Interviewer: What stands out at this site on the acyl carrier protein from Tistrella?

Designer: A tryptophan on a helix, in a neighbourhood rich in acidic side chains. Nothing here is assayed: structures and binding effects alike are a model's predictions.

Interviewer: Here is the target: MTTTETWQRAISDWIVENYRRRHGGDPGPVDLDTDIIESRILDSLSIMNFVAFLEELVEREIDIAKIDIENMRTIRRIRDGVLGEVA

And the starting antibody Fv: VH: QVQLQQSGADLVRPGASVKLSCTASGFTIKYYYIHWVKQRPEQGLEWIGRIFAALGDIKYAPKFQDKATLTADTSSNTAYLQLSSLTSEDTAVYYCGRRLSRYSWGQGTTLTVSS VL: DIVMTQSQKLMSTSVGDRVSITCKASQIIGKHLAWYQQKPGQSPKPLIYLASNRNTGVPDRFTGSGSGTDFTLTINNVQSDDLADYFCLQYDQSPLTFGAGTKLELK

Backbone model:
């Protein structure tokens, strides 16, 4: 399994588990292109925790002030935009 | 509120094993590195290792490779440090921490190894 | 292993003074350096991360500086509450390694 596939799985698992903790039920299907911001699967209160998780995953500091929110909308954009600029 | 609560002080005999616990609240432990640190008055602070349970990523300092075992239990949101073949050298305070540079460490567990 | 050297084991100071505590890495570690404060019976308190960034709640009289191998924690206008042990940590490479500490006490 590639590093990208491992990170993608961990991101998906985190998002689903965070939703369950926040809301008590399943968020429905979360695939690579699901808009997790618009659907409120990842709510504004969770974003700081999510960035902290991404920092752990990639083992480096992420400057939240420089994150483009549009690169947070889908797992694909997180993988390619936020984490791709790291790799 | 993000917190790490460690198990209470323990007194054990040489040759035994012990399992120290570190329970997280305010976050899901398996998605974050949990570090363990040993502190003795004369030897200072020593990093034992770290675990990222969701990835199965465990790393030990070479000095602790054969002494320590790091595990985590997602259902109880708890990380564990197991120390084997205890000697007086293992008498110390043991800390757990999420990101050591950024977050408050656990309160520490005092382990005393004595005959 | 990267050796972190705090050459000052004990520093005596007075309230109101400016104190500089040094830490030297045996290899280049960039800015992956943290500073901690520890008082008796307490866990270490994170003060500074990435060599110069203060953690939340740390007074601005604490400043960190340096890059590469040479790092300094500066405490301006020392208060009696600042009397403690101070440690550096490198987190650039495994194993993570700590300095031996510098104790700050009153003259």
């Amino acid at each position: 399994m590639t590093t990208t596939e491992t990170w993608q799985r961990a991101i998906s698992d985190w998002i689903v588990e965070n939703y369950r903790r926040r809301h008590g039920g399943d968020p429905g299907p979360v695939d690579l292109d699901t808009d997790i911001i618009e659907s409120r699967i990842l709510d504004s209160l969770s974003i700081m925790n999510f960035v902290a998780f991404l920092e752990e995953l990639v083992e480096r500091e992420i400057d939240i002030a420089k994150i483009d929110i549009e690169n947070m909308r889908t797992i694909r954009r997180i993988r390619d935009g936020v984490l791709g600029e790291v790799a | 509120q993000v917190q790490l609560q460690q198990s209470g002080a323990d007194l054990v005999r040489p040759g035994a094993s012990v399992k120290l616990s570190c329970t997280a609240s305010g976050f899901t432990i398996k998605y974050y590195y949990i570090h363990w640190v040993k502190q003795r008055p004369e030897q200072g602070l020593e990093w034992i290792g770290r675990i990222f349970a969701a990835l199965g990523d465990i790393k030990y300092a070479p000095k602790f490779q054969d002494k320590a075992t790091l595990t985590a239990d997602t259902s109880s949101n708890t990380a564990y440090l197991q120390l084997s073949s205890l000697t007086s050298e293992d008498t110390a305070v043991y800390y757990c921490g999420r990101r050591l540079s950024r977050y408050s460490w656990g309160q520490g567990t005092t382990l005393t190894v004595s005959s | 292993d990267i050796v972190m050297t705090q050459s000052q084991k004990l520093m005596s100071t007075s309230v109101g003074d400016r104190v500089s505590i040094t830490c030297k890495a045996s290899q280049i570690i960039g800015k992956h350096l943290a500073w901690y404060q520890q008082k008796p019976g307490q866990s270490p308190k994170p003060l500074i991360y990435l060599a110069s960034n203060r953690n939340t709640g740390v007074p601005d009289r604490f400043t960190g500086s340096g890059s590469g191998t040479d790092f300094t924690l500066t405490i301006n206008n020392v208060q009696s509450d600042d009397l403690a042990d101070y440690f550096c940590l490198q987190y650039d490479q495994s194993p993570l390694t700590f300095g031996a500490g510098t104790k700050l006490e009153l003259k």

How do we name residues?

Designer: Numbering runs sequentially along each chain. Binder residues carry HC or LC, for heavy or light chain; unmarked residues are the target's. Each step alters the incumbent, the best design so far, and is compared with it.

Interviewer: Does HC Y31->F, in CDR-H1, improve or worsen binding?

Designer: The start has no reliable pose, so I can't say what the tyrosine touches. Removing its hydroxyl worsens predicted binding, and the pose stays uncertain.

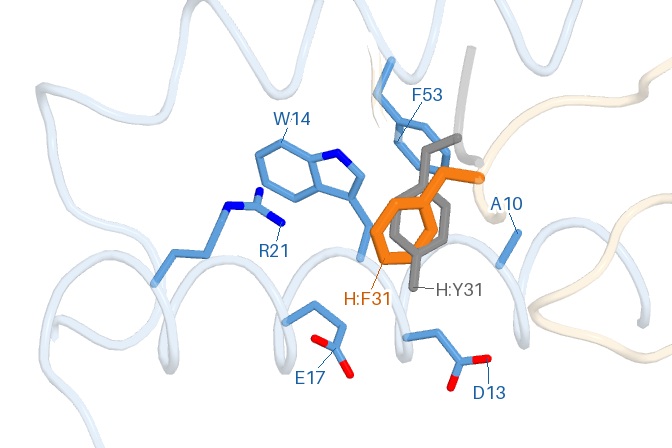
HC Y31->F near target W14, E17 and F53, with the old side chain gray, the new one orange and target residues blue. Here and below, any dashes link polar atoms that lie close in one sampled model; some don't hold up in repeat predictions, and the text doesn't count them.

Interviewer: Is binding gained or reduced with HC K30->Y, next door?

Designer: The lysine has no known partner in this design. Predicted binding is reduced, with no dependable pose. Losing a positive charge might matter against an acidic target.

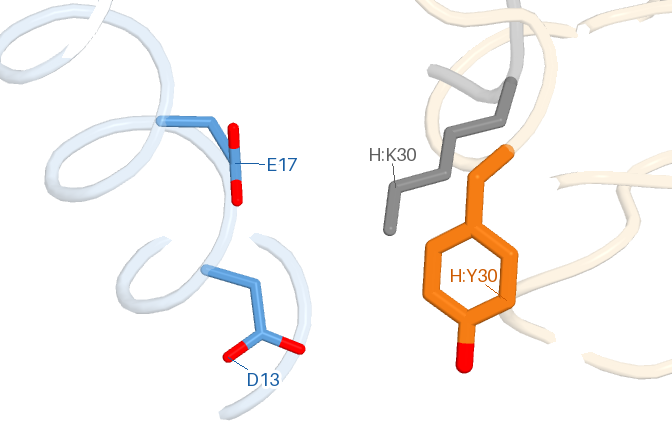
HC K30->Y with target D13 and E17.

Interviewer: What is the net effect of HC Y31->I with HC R50->H, in CDR-H2?

Designer: Neither original residue can be placed on the target. The prediction is a net loss, the variant is equally hard to place, and I can't divide the blame.

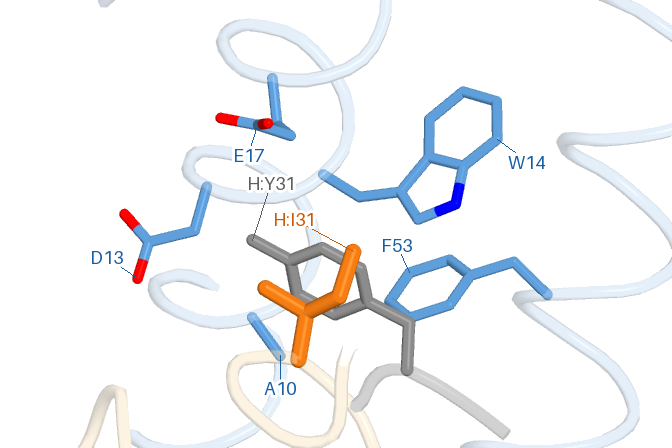
HC Y31->I with target W14, E17 and F53.

Interviewer: Would HC R99->P, in CDR-H3, help or hurt?

Designer: The arginine's contacts are unresolved. The substitution is expected to hurt. Proline could constrain the loop, but no trustworthy pose supports that guess.

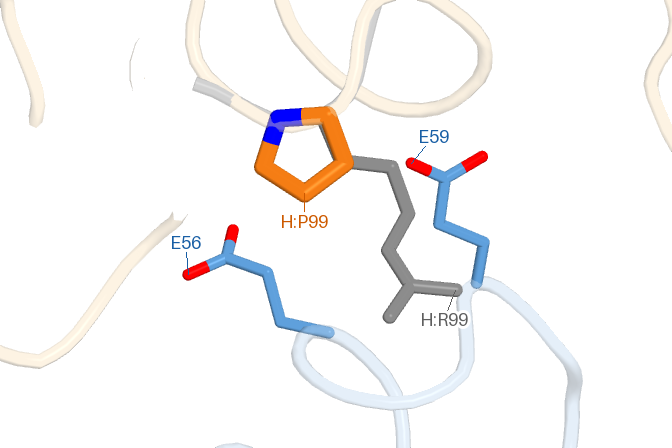
HC R99->P with target E56 and E59, the old binder overlaid on the new pose.

Interviewer: Sort HC Y32->E with HC R102->F: stronger, weaker or no change?

Designer: I have no firm contacts for either. It is a weaker binder by prediction, again without a settled pose. Both substitutions make the binder more negative, which may suit this target poorly.

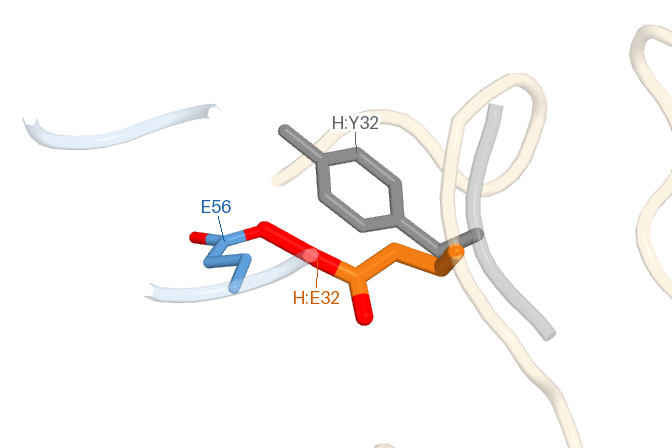
HC Y32->E with target E56, the old binder overlaid on the new pose.

Interviewer: Is the HC K30->L variant a stronger binder?

Designer: That lysine is still unplaced. No, it is modelled as weaker, with an uncertain pose. Both leucine and tyrosine fall short here, consistent with the charge being useful.

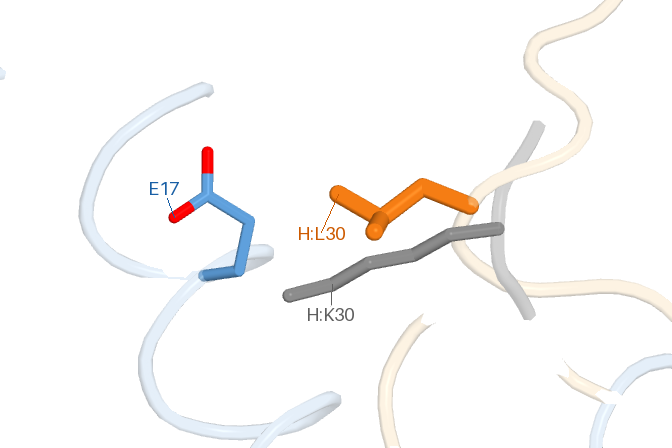
HC K30->L with target E17.

Interviewer: Does HC Y33->D with HC L55->F improve or worsen things?

Designer: Their original partners are unknown. The pair worsens predicted binding, and no convincing pose emerges to explain it. The start remains the incumbent.

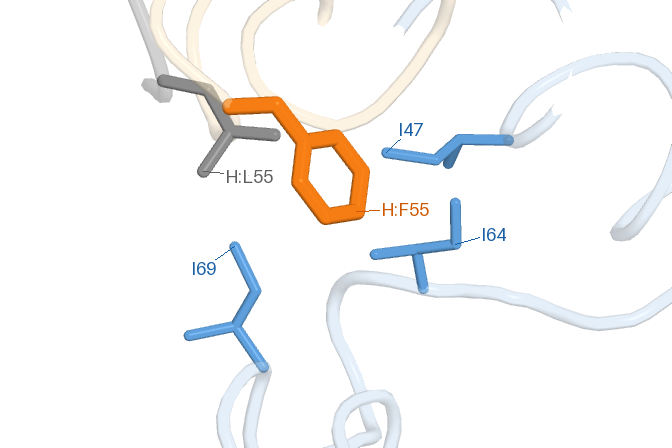
HC L55->F with target I47, I64 and I69, the old binder overlaid on the new pose.

Interviewer: Gained or reduced with HC F27->E, in CDR-H1?

Designer: The phenylalanine has no established contact. Predicted binding is gained, and this becomes the incumbent. The complex can now be read, but the glutamate makes no consistent contact, so any effect is presumably indirect.

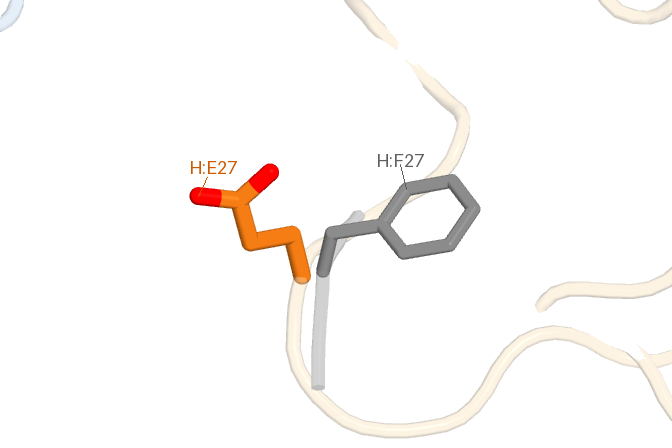
HC F27->E, the old binder overlaid on the new pose, with no target residue close enough to draw.

Interviewer: On that background, what is the net effect of HC Y31->F?

Designer: The tyrosine lies against D13, W14, E17 and F53, and hydrogen-bonds to E17. No net effect is predicted, so the incumbent stays. Phenylalanine loses the hydrogen bond but keeps the packing, suggesting the ring does most of the work here.

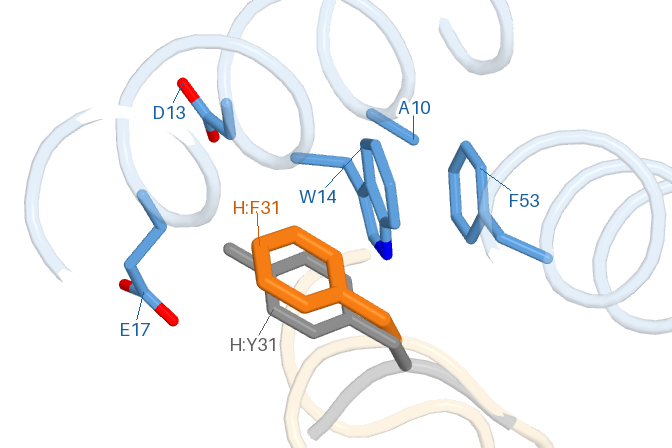
HC Y31->F with target D13, W14, E17 and F53.

Interviewer: Would HC R99->I with LC H32->Y, in CDR-L1, help or hurt?

Designer: The arginine forms salt bridges with E55 and E61 and leans on E56; the histidine rests against R60. The pair is predicted to help greatly and is carried forward. The isoleucine has no stable contact, while the tyrosine still meets R60. HC Y33 gains packing and a backbone hydrogen bond with E56, HC F52 also reaches E56, and HC R50 loses its packing on E59. Perhaps a better seating around E56 outweighs the lost salt bridges, but neither substitution can take the credit alone.

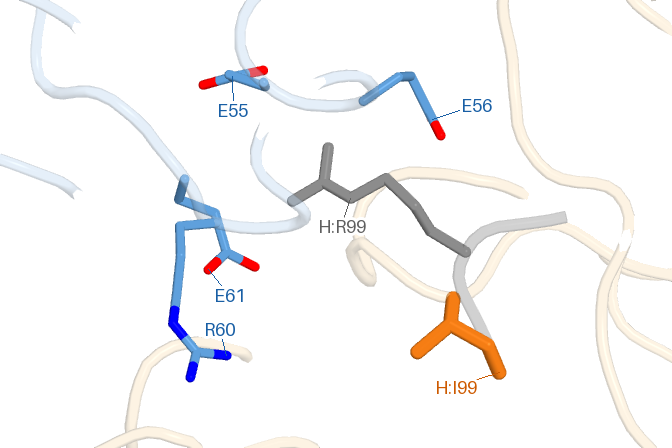
HC R99->I with target E55, E56, R60 and E61.

Interviewer: Which bin does HC Y31->F fall into now: stronger, weaker or no change?

Designer: The tyrosine has the same neighbours and its bond to E17. This time the model says weaker. The ring's packing survives, HC K30 gains contact with E17 and HC F52 with F53, but the hydrogen bond goes. The hydroxyl's value seems to depend on the surrounding design.

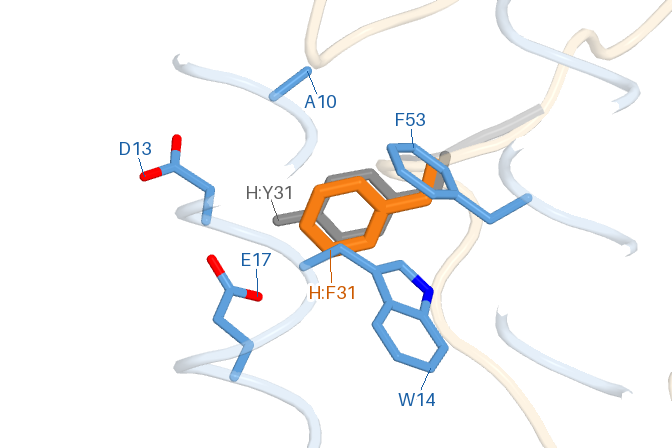
HC Y31->F with target A10, D13, W14, E17 and F53.

Interviewer: Is HC Y33->R a stronger binder?

Designer: The tyrosine sits against E56 and E59, its backbone bonded to E56. Yes, it is predicted stronger, and becomes the incumbent. Arginine keeps that backbone bond, adds hydrogen bonds to the backbones of E56 and L57, and forms a salt bridge with E59. A long, positive hydrogen-bond donor appears well matched to this acidic turn from helix into loop.

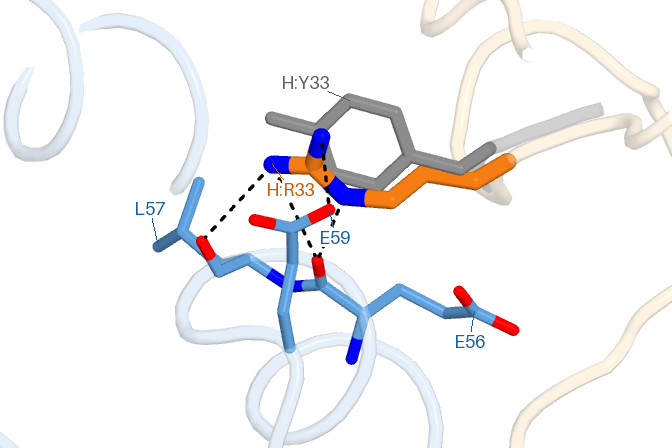
HC Y33->R with target E56, L57 and E59.

Interviewer: Does HC L55->K, in CDR-H2, improve or worsen binding?

Designer: The leucine nestles against T6, W7 and L57. Predicted binding worsens sharply. Lysine only grazes them, and HC R33 loses its backbone bond to E56 and its bond to L57. New contacts from HC E27 to N49 and HC Y32 to A52 don't compensate. This largely nonpolar patch probably suits a charge poorly.

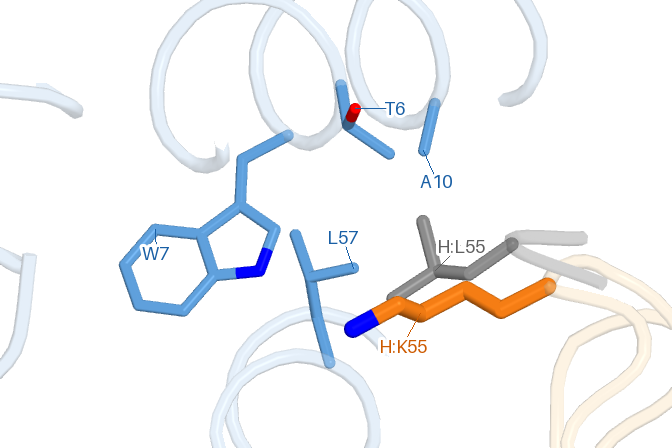
HC L55->K with target T6, W7 and L57.

Interviewer: And is binding gained or reduced with HC L55->P?

Designer: We start from the same leucine contacts. It is reduced in the model, though less severely. Proline merely brushes T6. It is nonpolar but short, so reach seems to matter too.

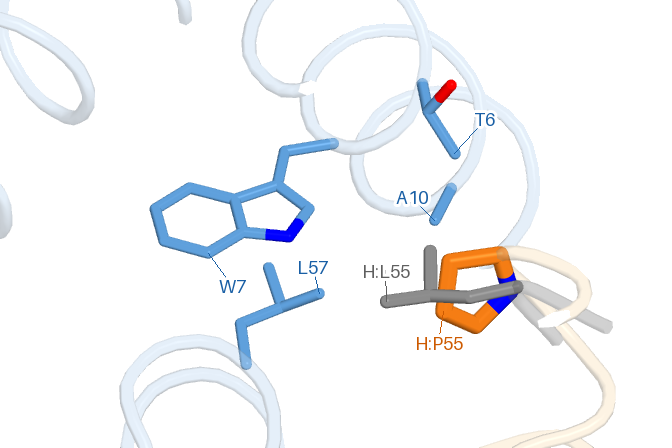
HC L55->P with target T6, W7 and L57.

Interviewer: What is the net effect of HC Y31->K?

Designer: The tyrosine covers D13, W14, E17 and F53, hydrogen-bonding to E17 and the W14 backbone. A large net loss is predicted, and the pose becomes unreliable. Even with acids nearby, a flexible cation apparently cannot replace that ring.

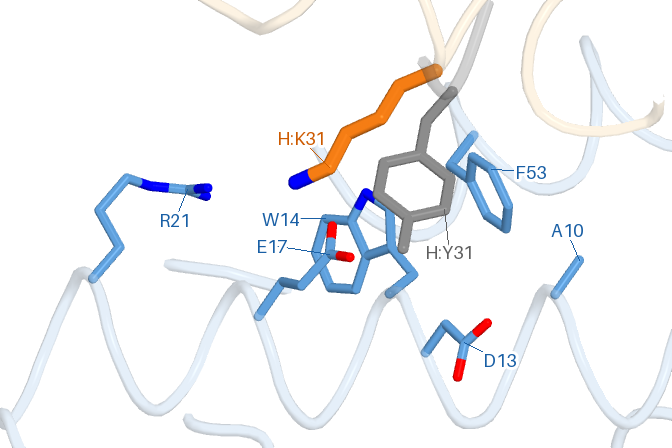
HC Y31->K with target D13, W14, E17 and F53.

Interviewer: Would HC E27->F, restoring the starting residue, help or hurt?

Designer: The glutamate has no lasting target contact. The reversal is predicted to help, and is kept. Phenylalanine makes no lasting contact either, but HC T28 now hydrogen-bonds to R21, and HC Y32 to W14 and the N49 backbone. HC R33 loses its bond to L57, HC L55 its packing there, and HC R98 its salt bridge with E56. Since the opposite swap also helped earlier, this position may shape the loop in a way that depends on context.

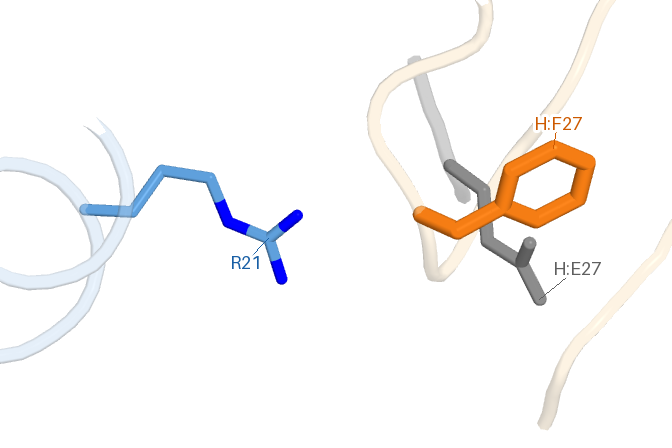
HC E27->F with target R21.

Interviewer: Sort HC R33->W with HC F52->M: stronger, weaker or no change?

Designer: The arginine forms salt bridges with E56 and E59 and hydrogen bonds with E56; the phenylalanine lies on E56 and L57. The computed result is much weaker, with no credible pose. Both substitutions disturb the hold around E56, a plausible cause, though I can't separate them.

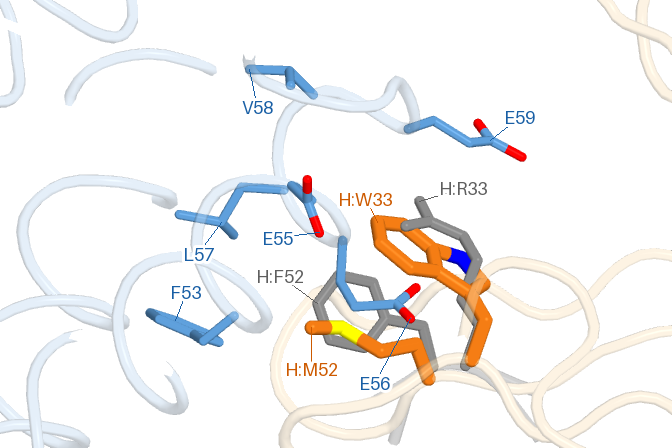
HC R33->W and HC F52->M with target E56, L57 and E59, the variant overlaid on the earlier design's pose.

Interviewer: Is HC Y31->S with HC R33->Y a stronger binder?

Designer: The tyrosine occupies the W14 and F53 patch, and the arginine holds E56 and E59. No, it is predicted to be far weaker, and confidence in the pose is lost. Serine removes the ring while tyrosine undoes an earlier gain; both probably contribute.

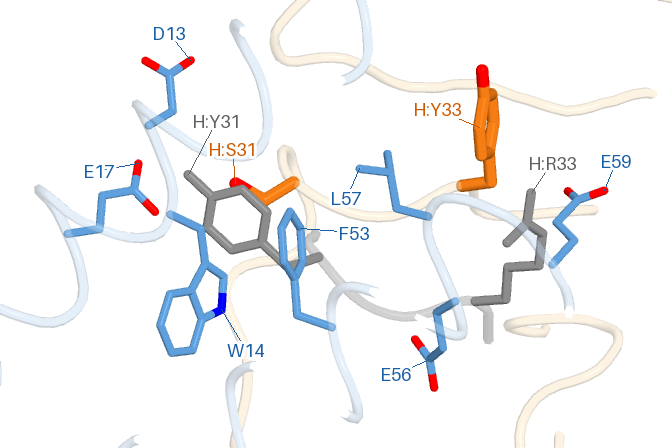
HC Y31->S and HC R33->Y with target W14, E17, F53, E56 and E59.

Interviewer: Which design comes out best overall?

Designer: The one carrying HC Y33->R, HC R99->I and LC H32->Y, with HC F27 restored. Its predicted binding is far better than the start's, and its modelled interface is confident.

Its sequence is: VH: QVQLQQSGADLVRPGASVKLSCTASGFTIKYYRIHWVKQRPEQGLEWIGRIFAALGDIKYAPKFQDKATLTADTSSNTAYLQLSSLTSEDTAVYYCGRILSRYSWGQGTTLTVSS VL: DIVMTQSQKLMSTSVGDRVSITCKASQIIGKYLAWYQQKPGQSPKPLIYLASNRNTGVPDRFTGSGSGTDFTLTINNVQSDDLADYFCLQYDQSPLTFGAGTKLELK

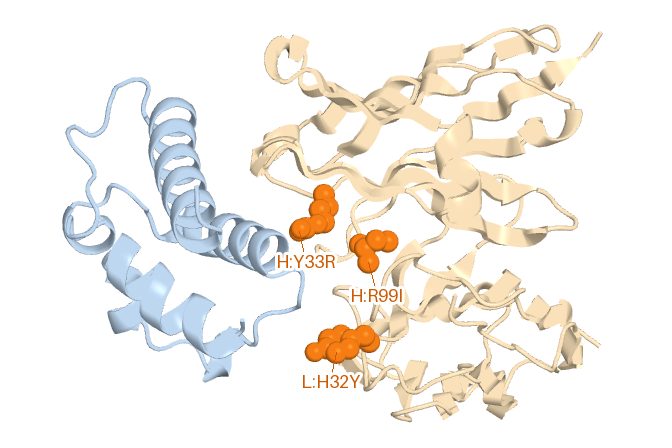
The final complex, target pale blue and binder pale orange, with side chains that differ from the start as orange spheres.

Interviewer: So what does this target want from a binder?

Designer: The predictions favor aromatic rings on the helical face. HC Y31 covers W14 and F53 and bonds to E17, while HC Y32 bonds to W14 and N49 and lies along A52, F53 and E56. They also favor positive charge at specific acids, most clearly HC R33 at E56 and E59. HC K30 pairs with E17, HC R50 with E59 and HC R102 with E55.

HC F52 and HC L100 supply nonpolar packing around E56. The light chain holds the target's loop, with LC Y32 and LC D92 at R60, and LC Y49, LC L50 and LC Y91 at E61. Many of those positions are never varied alone, so their roles rest on the modelled structure.

The predictions argue against losing the ring at HC position 31, and against lysine or proline in place of HC L55, although that leucine is not a firm contact in the final model. Nor do they favor positive charge everywhere: lysine fares badly at both sites, and the largest gain comes in a step that gives up the salt bridges of HC R99.